# Nanobody replacements against an archaeal HTH bat-type domain-containing protein

The target is an HTH bat-type domain-containing protein from Archaea.

Target sequence: MREVQLVWDEPTVSNTEFGKIIETTSWFEVIAHLEVTKQGVRQLVKVKLRENMSIEQLNEISFLEIEGPMNPYPLPEPGQEGFIVAWNNHQLTVSAIGFDSIHVIPPYVINDEGIRITVRGLPHGVSGFLKAARVLMPPDHVKVTDLTELKENLADVLTEKQLEIAVLAVNSGYYNQPREISKKELSEITGIPRSTLQEHLAKAEATLVKHAVQSHLSK

Starting nanobody, numbered sequentially along the chain: QVQLVESGGGLVQAGGSLRLSCAASGYTGSPDFMGWFRQAPGKEREGVAAMLLSSDRTLYADSVKGRFTISRDKGKNTVYLQMDSLKPEDTATYYCAAAEDSTSYNDKLQWGQGTQVTVSS

Predicted complex (target, then binder):
Amino acid sequence: MREVQLVWDEPTVSNTEFGKIIETTSWFEVIAHLEVTKQGVRQLVKVKLRENMSIEQLNEISFLEIEGPMNPYPLPEPGQEGFIVAWNNHQLTVSAIGFDSIHVIPPYVINDEGIRITVRGLPHGVSGFLKAARVLMPPDHVKVTDLTELKENLADVLTEKQLEIAVLAVNSGYYNQPREISKKELSEITGIPRSTLQEHLAKAEATLVKHAVQSHLSK
Amino acid sequence: QVQLVESGGGLVQAGGSLRLSCAASGYTGSPDFMGWFRQAPGKEREGVAAMLLSSDRTLYADSVKGRFTISRDKGKNTVYLQMDSLKPEDTATYYCAAAEDSTSYNDKLQWGQGTQVTVSS
């Protein structure tokens, strides 16, 4: 298993289609992947718009489609922070999905410092993604770490859907103290049915609590 | 011994078209990646288009998207680059590149000799 950190500094990003994100927002943080397909990724994004920029200008970016949040949850106004749901079909994003043995790990941020992402997977998948990046948008820095130590992997304990929903809840602030988002708000913003959120969170919570206690007691 | 042979370069007027080809030989299996890079004098080599051969996925640099099309002959380890609506900015030496499937981060791309494309204004 390999972990790779890829860094694109701001000047590099500004020369690409991603530069329009920096022009429109001071903060663009992908906090979860809501749907992953071969054609693109639906993302929950925490954004802060620049004072003179609107969601409409962000939606003009060729590889983004702003799909939410839906009524009654408001879209951010200029200068405001908020959540959006965005479809992203940029070739680099889609190329990461095309390598079945890798994952791009939220959260990751696009801002005035550039783009920094983490990719984790098998050596073959990581190598293929790096080749795609060399064609599309060569990173300024690449740091490769071999994961030679056994690490606890939640994918071995949770179903894929349970893990996706758990990541969404954690990164959106659902488990923060004080709680930063309700299940109702999360459902309205993402379009995920409230019953689906409840089902998967309840199962994930039960599984993880049992796993953690059992691991402790068997020491 | 891996070899890549490019052909199809030349001189063309702006708005014109060229078709490049690259034949790969000497692989023990099929390459996993084949693509095109270009280098103008005094500039770094940059990616143009590529194909990820295991998935048949095509990739295009932003500067050529919509104008260039990469394709392959699956049975012959050959890729083609159809270049339409050529601009003077496309003037460069075009290199074919290929790689085998590997687990190494620092996989060496194998490079062809290059073919010159010159687009006059």
């Amino acid at each position: 298993m390999r972990e790779v950190q890829l860094v694109w500094d701001e000047p590099t990003v500004s020369n690409t289609e991603f530069g329009k994100i920096i022009e429109t927002t001071s903060w663009f943080e992908v906090i979860a992947h809501l749907e992953v397909t071969k054609q693109g990724v639906r993302q929950l994004v925490k954004v802060k718009l620049r004072e003179n920029m609107s969601i409409e200008q962000l939606n003009e970016i060729s590889f983004l489609e702003i799909e939410g949040p839906m009524n009654p949850y408001p879209l951010p106004e200029p200068g405001q922070e908020g959540f959006i749901v965005a479809w992203n079909n940029h070739q680099l994003t889609v190329s990461a999905i095309g390598f079945d043995s890798i994952h791009v790990i939220p959260p990751y941020v696009i801002n005035d410092e550039g783009i920094r992402i983490t990719v984790r997977g098998l050596p073959h998948g990581v190598s293929g993604f790096l080749k795609a990046a060399r064609v599309l948008m060569p990173p300024d820095h690449v740091k490769v770490t071999d994961l030679t130590e056994l690490k606890e992997n939640l994918a071995d304990v949770l179903t894929e859907k349970q893990l996706e929903i758990a990541v969404l809840a954690v990164n959106s602030g659902y488990y923060n103290q004080p709680r930063e988002i309700s299940k109702k708000e999360l459902s309205e913003i993402t379009g995920i049915p409230r019953s689906t959120l409840q089902e998967h969170l309840a199962k994930a919570e039960a599984t993880l609590v049992k796993h953690a206690v059992q691991s402790h007691l068997s020491k | 011994q891996v070899q890549l042979v490019e052909s199809g370069g030349g001189l063309v007027q702006a708005g014109g078209s060229l078709r490049l080809s690259c034949a790969a030989s000497g692989y023990t299996g099929s390459p996993d990646f084949m693509g095109w890079f270009r280098q103008a004098p005094g500039k770094e080599r940059e990616g143009v288009a590529a194909m990820l051969l295991s998935s048949d996925r095509t990739l295009y640099a932003d500067s050529v998207k919509g104008r260039f099309t990469i394709s392959r002959d699956k049975g012959k380890n050959t890729v083609y680059l159809q270049m339409d609506s050529l601009k003077p900015e496309d003037t460069a030496t075009y290199y074919c590149a290929a790689a085998e499937d590997s687990t190494s981060y620092n996989d060496k791309l194998q490079w062809g000799q290059g073919t010159q494309v010159t687009v006059s204004s």

Every structure and effect described here comes from computational prediction, and none has been measured.

## Round 1: D107N

Asp107, in the binder's CDR3, hydrogen-bonds to target Ser127 and lies against target Lys131, forming a salt bridge. With D107N, the design ranks far lower than the starting nanobody, which remains the reference, or best design so far. The variant cannot be placed reliably on the target. Since asparagine is about the same size as aspartate, the missing negative charge is the likely cause.

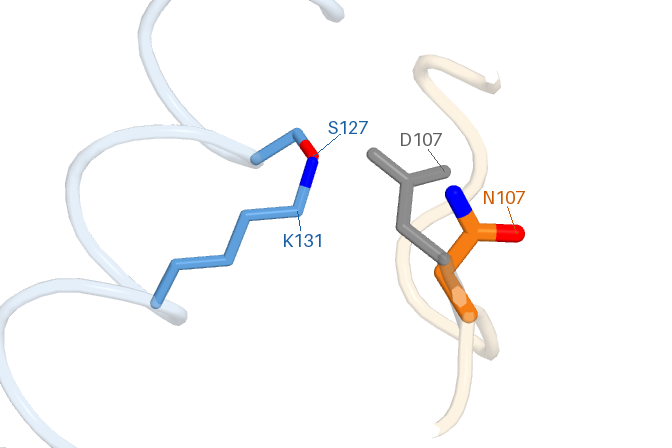
D107N beside target Ser127 and Lys131, with the old side chain gray, the new one orange and target residues blue. Here and below, any dashes link polar atoms that lie close in one sampled model; a bond that most other predictions lack is treated as absent in the text.

## Round 2: R57A+S104N

These replacements alter CDR2 Arg57, which grazes target Val94, Ser95 and Gly98, and CDR3 Ser104, which brushes target Arg2 and Ser127. The result is a predicted loss. Ala57 has no consistent partner, and Asn104 only just reaches target Arg2. Such faint contacts do not reveal which change is responsible.

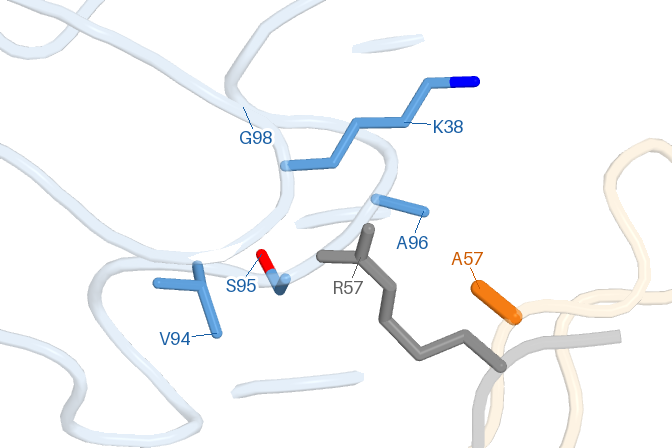
R57A near target Val94, Ser95 and Gly98.

## Round 3: F33E

F33E puts an acid in place of CDR1 Phe33, whose ring rests on target Lys131 and Val135. A large predicted loss follows, and the pose becomes uncertain. Glutamate could in principle pair with the lysine, but this site probably needs a nonpolar surface to cover the valine and the lysine's hydrocarbon stem.

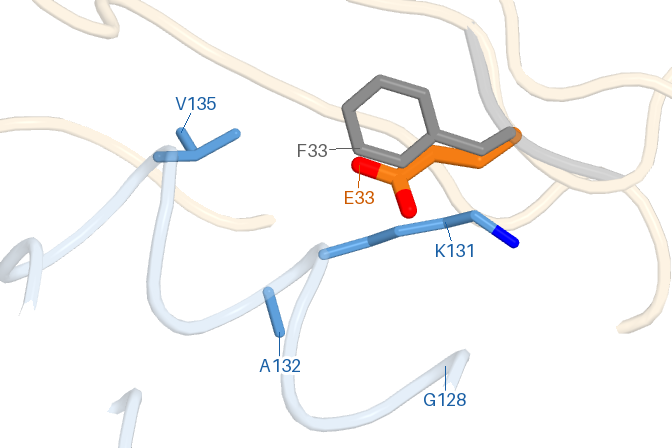
F33E laid onto the reference pose, with target Lys131 and Val135.

## Round 4: T103Q+D107Q

Two CDR3 residues become glutamine: Thr103, which contacts target Pro123 and makes a backbone hydrogen bond to target Arg2, and Asp107, the partner of target Ser127 and Lys131. The pair ranks lower. Gln103 merely skims the proline, while Gln107 makes a backbone hydrogen bond to target Arg134. Losing the salt bridge plausibly contributes, as in round 1.

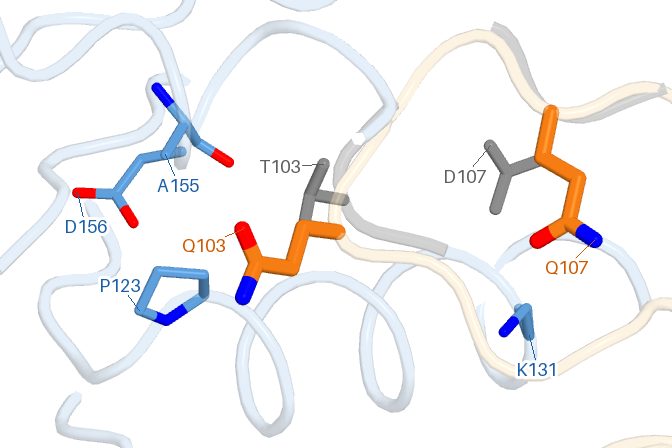
T103Q+D107Q near target Pro123 and Lys131, with the old binder laid onto the new pose.

## Round 5: S104A

S104A removes the hydroxyl from binder Ser104, which lies just within reach of target Arg2 and Ser127. The ranking is essentially unchanged, and the reference stays. Ala104 keeps both marginal contacts, suggesting that the hydroxyl adds little.

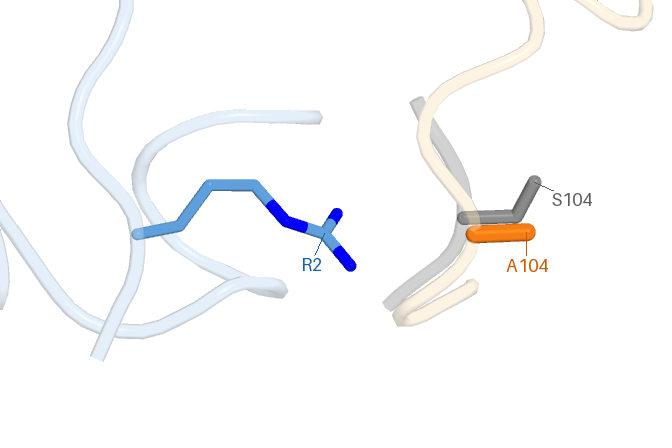
S104A beside target Arg2.

## Round 6: A50L

CDR2 Ala50 sits against target Val135, and A50L enlarges it by three carbons. This variant ranks far lower, with no dependable pose. A methyl group probably fills the available space already, so leucine would crowd the target helix despite being suitably hydrophobic.

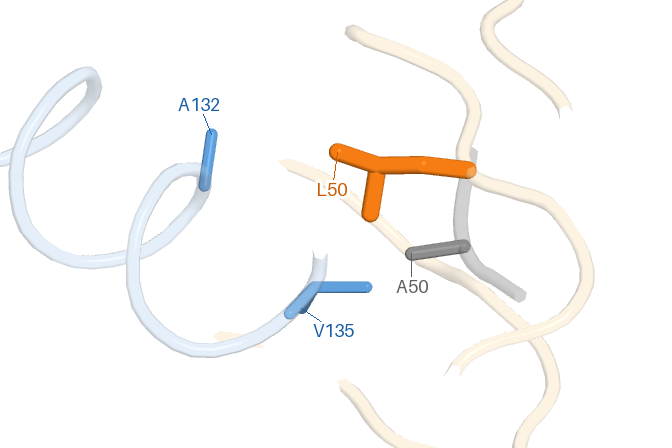
A50L with target Ala132 and Val135.

## Round 7: F33I+S104T

Branched side chains replace binder Phe33, which covers target Lys131 and Val135, and the lightly engaged Ser104. The predicted loss is large, and the complex is poorly defined. Given round 3, position 33 is the likelier source, perhaps because isoleucine lacks a broad, flat face, although an effect of Thr104 cannot be excluded.

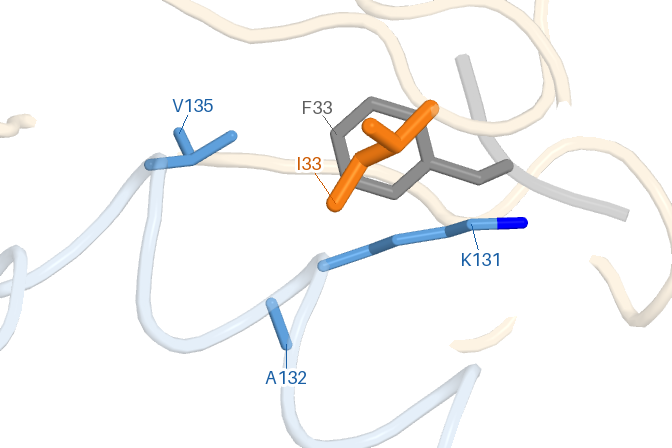
F33I with target Lys131, Ala132 and Val135.

## Round 8: R57G+Y105F

R57G removes the binder side chain that grazes target Val94, Ser95 and Gly98, while Y105F takes the hydroxyl from CDR3 Tyr105, which lies on target Leu130 and Val144. Together they rank lower. No reliable pose emerges to explain why. Added flexibility in CDR2 and the missing hydroxyl are both possible causes.

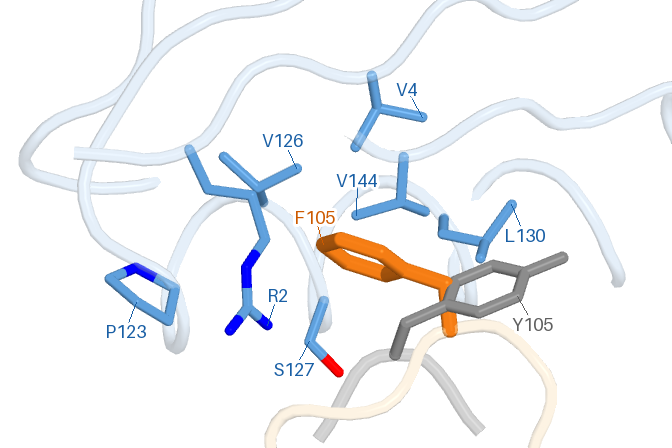
Y105F among target Arg2, Pro123, Leu130 and Val144.

## Round 9: F33G+L59T

Glycine replaces binder Phe33 over target Lys131 and Val135, and threonine replaces CDR2 Leu59, which meets target Ala132 and Leu136. The design falls far below the reference and has no trustworthy placement. Both replacements withdraw nonpolar surface from the same target helix, a likely cost that cannot be divided between them.

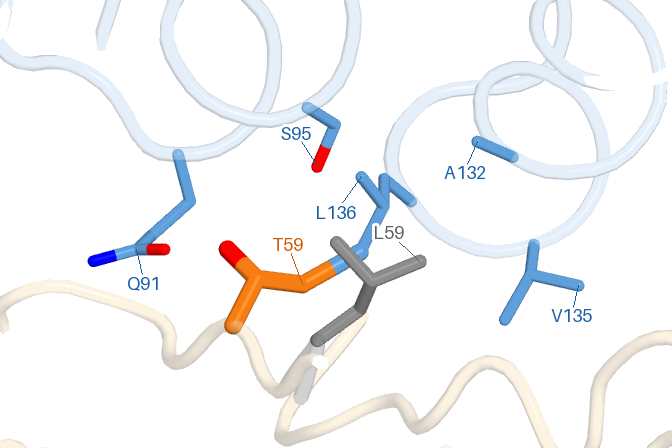
L59T near target Ala132, Val135 and Leu136.

## Round 10: A50Y+L59T

Here L59T, facing target Ala132 and Leu136, accompanies a tyrosine in place of binder Ala50, next to target Val135. The outcome is a large predicted loss, with the binder's position unresolved. Crowding at position 50 would agree with round 6, but the share due to L59T is unknown.

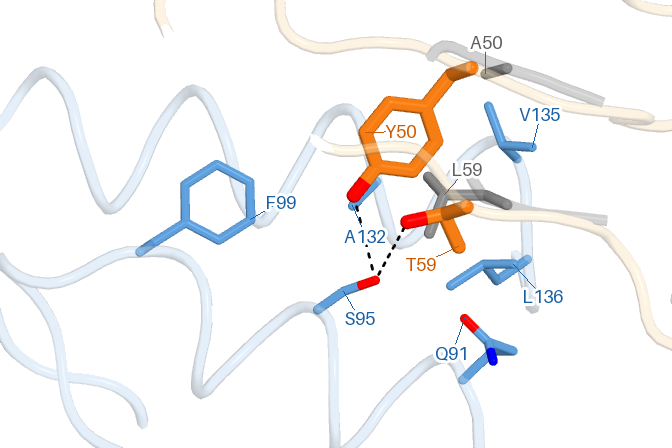
A50Y+L59T with target Ala132, Val135 and Leu136.

## Round 11: F33W+L109E

F33W enlarges the binder's ring on target Lys131 and Val135, and L109E puts an acid where CDR3 Leu109 leans on target Arg134. This combination ranks lower. Trp33 retains the lysine contact but loses the valine, while Glu109 forms a salt bridge with the arginine. The new charge pair apparently fails to offset the nonpolar contact given up.

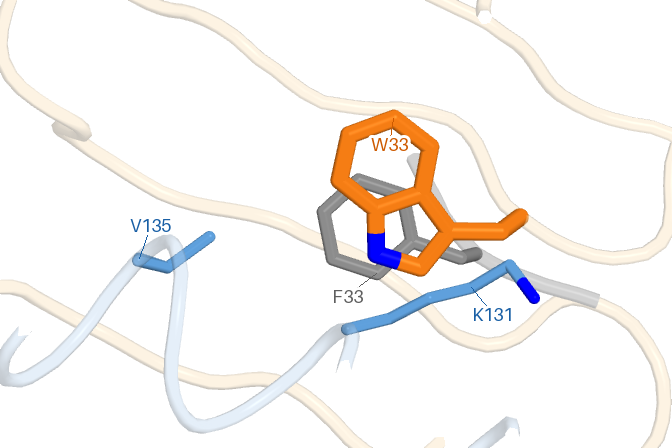
F33W beside target Lys131 and Val135.

## Round 12: R57L+N106D

Leucine replaces binder Arg57, at the fringe of target Val94, Ser95 and Gly98, and aspartate replaces CDR3 Asn106, which has no stable target contact. The design ranks higher and becomes the reference, carrying both replacements forward. Leu57 settles against target Ser95, whereas Asp106 still lacks a regular partner. A compact nonpolar side chain may fit this helical surface better than arginine, but the pair also makes the binder more negative, and neither replacement is tested alone.

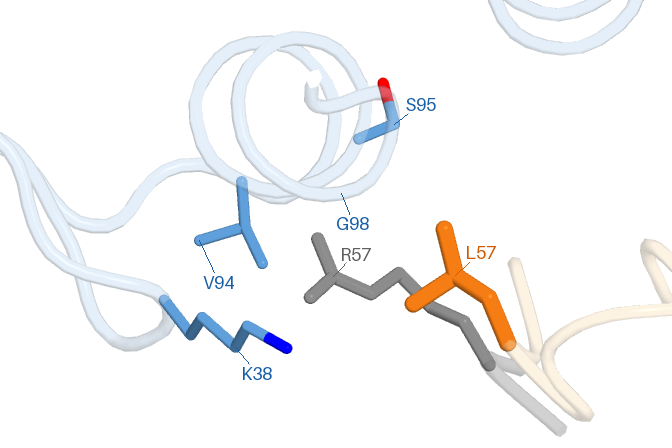
R57L near target Val94, Ser95 and Gly98.

## Round 13: D101T+L109M

In the new reference, CDR3 Asp101 touches and hydrogen-bonds to target His124, and Leu109 rests on target Arg134. Changing them to threonine and methionine brings a large predicted gain, and both enter the reference.

Thr101 stays against the histidine without the hydrogen bond, and Met109 now meets target Lys131. Elsewhere, binder Leu57 reaches target Val94, and binder Tyr105 gains hydrogen bonds to the backbone of target Arg2 and Gly121. Binder Thr103 releases target Arg2 and Pro123, and framework Asp62 no longer presses on target Glu17. The gain may therefore reflect a reseating of CDR3, which cannot be assigned to either replacement alone.

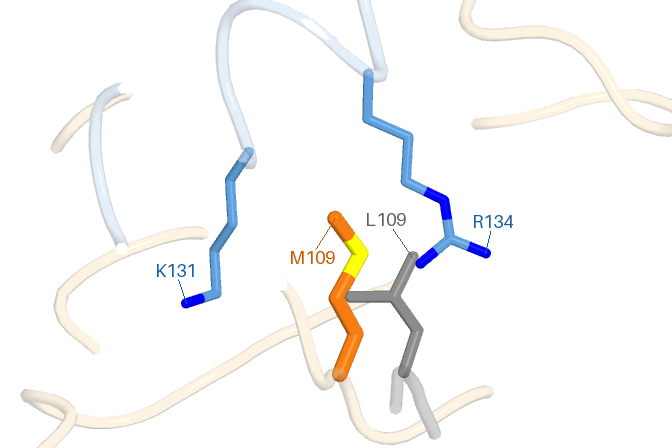
L109M with target Lys131 and Arg134.

## Round 14: S55R

CDR2 Ser55 lies against target Gly98, and S55R substitutes a long, positively charged side chain. The variant ranks higher and takes over as the reference. Arg55 hydrogen-bonds to the backbone of target Ser95 and Gly125 and contacts target Gly128. Binder Asp107 gains packing against target Lys131 and Arg134, while binder Leu52 leaves target Phe99. Arginine's reach and multiple hydrogen-bond donors probably help by linking two helical segments that serine cannot span.

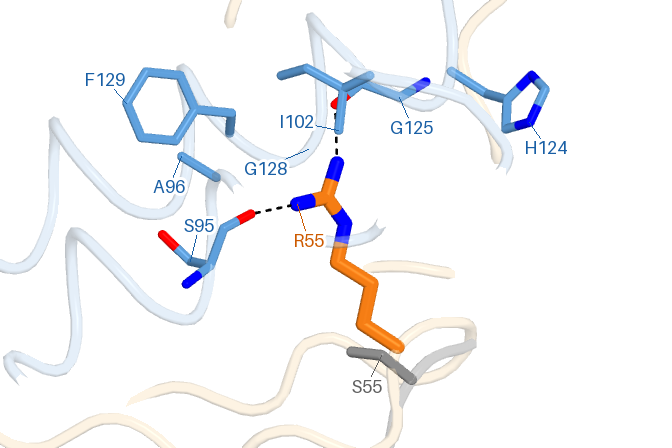
S55R among target Ser95, Gly125 and Gly128.

## Round 15: D106L+D107P

Binder Asp106 now makes a backbone hydrogen bond to target Ser127. Its neighbor Asp107 contacts target Leu130, Lys131 and Arg134, holding the arginine through a salt bridge and a backbone hydrogen bond. Replacing the two with leucine and proline gives a predicted loss, so neither is kept.

Leu106 reaches target Val144, and Pro107 lies on target Ser127, Leu130 and Lys131, but the polar links at both positions disappear. Contacts also shift elsewhere: binder Asp32 forms a salt bridge with target Lys131, while Leu57 and Thr101 lose their packing on target Val94 and His124. The new contacts seem insufficient to replace the old, and proline may also constrain the loop.

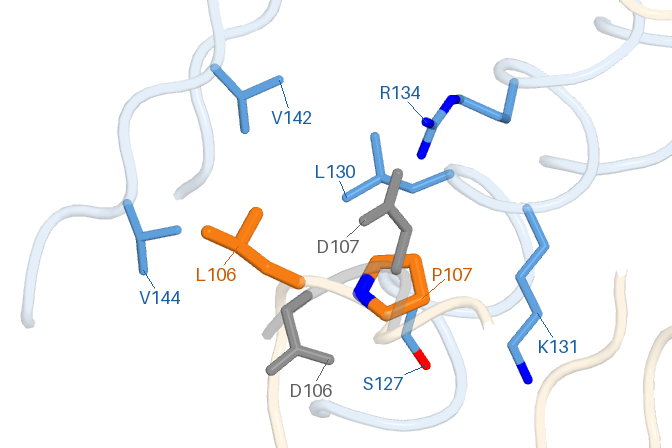
D106L+D107P with target Ser127, Lys131, Arg134 and Val144.

## The final design and the target's preferences

The best design overall is that of round 14, S55R+R57L+D101T+N106D+L109M. It ranks far higher than the starting nanobody, and its interface is predicted with confidence.

Final sequence: QVQLVESGGGLVQAGGSLRLSCAASGYTGSPDFMGWFRQAPGKEREGVAAMLLSRDLTLYADSVKGRFTISRDKGKNTVYLQMDSLKPEDTATYYCAAAETSTSYDDKMQWGQGTQVTVSS

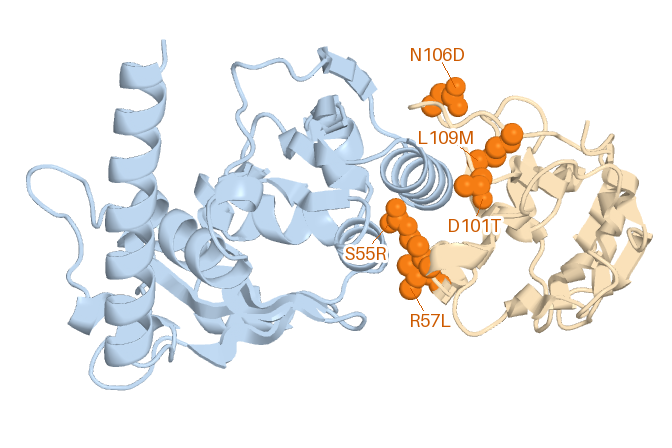
The final complex, with the target pale blue, the binder pale orange and side chains that differ from the start as orange spheres.

The predictions favor a closely fitted nonpolar surface over the target helix bearing Lys131, Ala132, Val135 and Leu136. On the binder, this means phenylalanine at 33, a small residue at 50 and probably leucine at 59, supported by framework Phe37. Beside that patch, they favor an acid at 107, within reach of target Lys131 or Arg134.

Around this core, the preferred binder has Arg55 bonding to the target backbone and Tyr105 lying among target Pro123, Val126 and Val144 while making backbone-directed hydrogen bonds of its own. Leu57 with Asp106, and Thr101 with Met109, are supported only as pairs. Position 104 tolerates alanine.

The predictions argue against adding bulk at binder position 50, removing the ring at 33 or neutralizing 107. They also suggest that a new salt bridge or hydrophobic contact is a poor trade when it displaces the interactions that already hold the binder against this helix.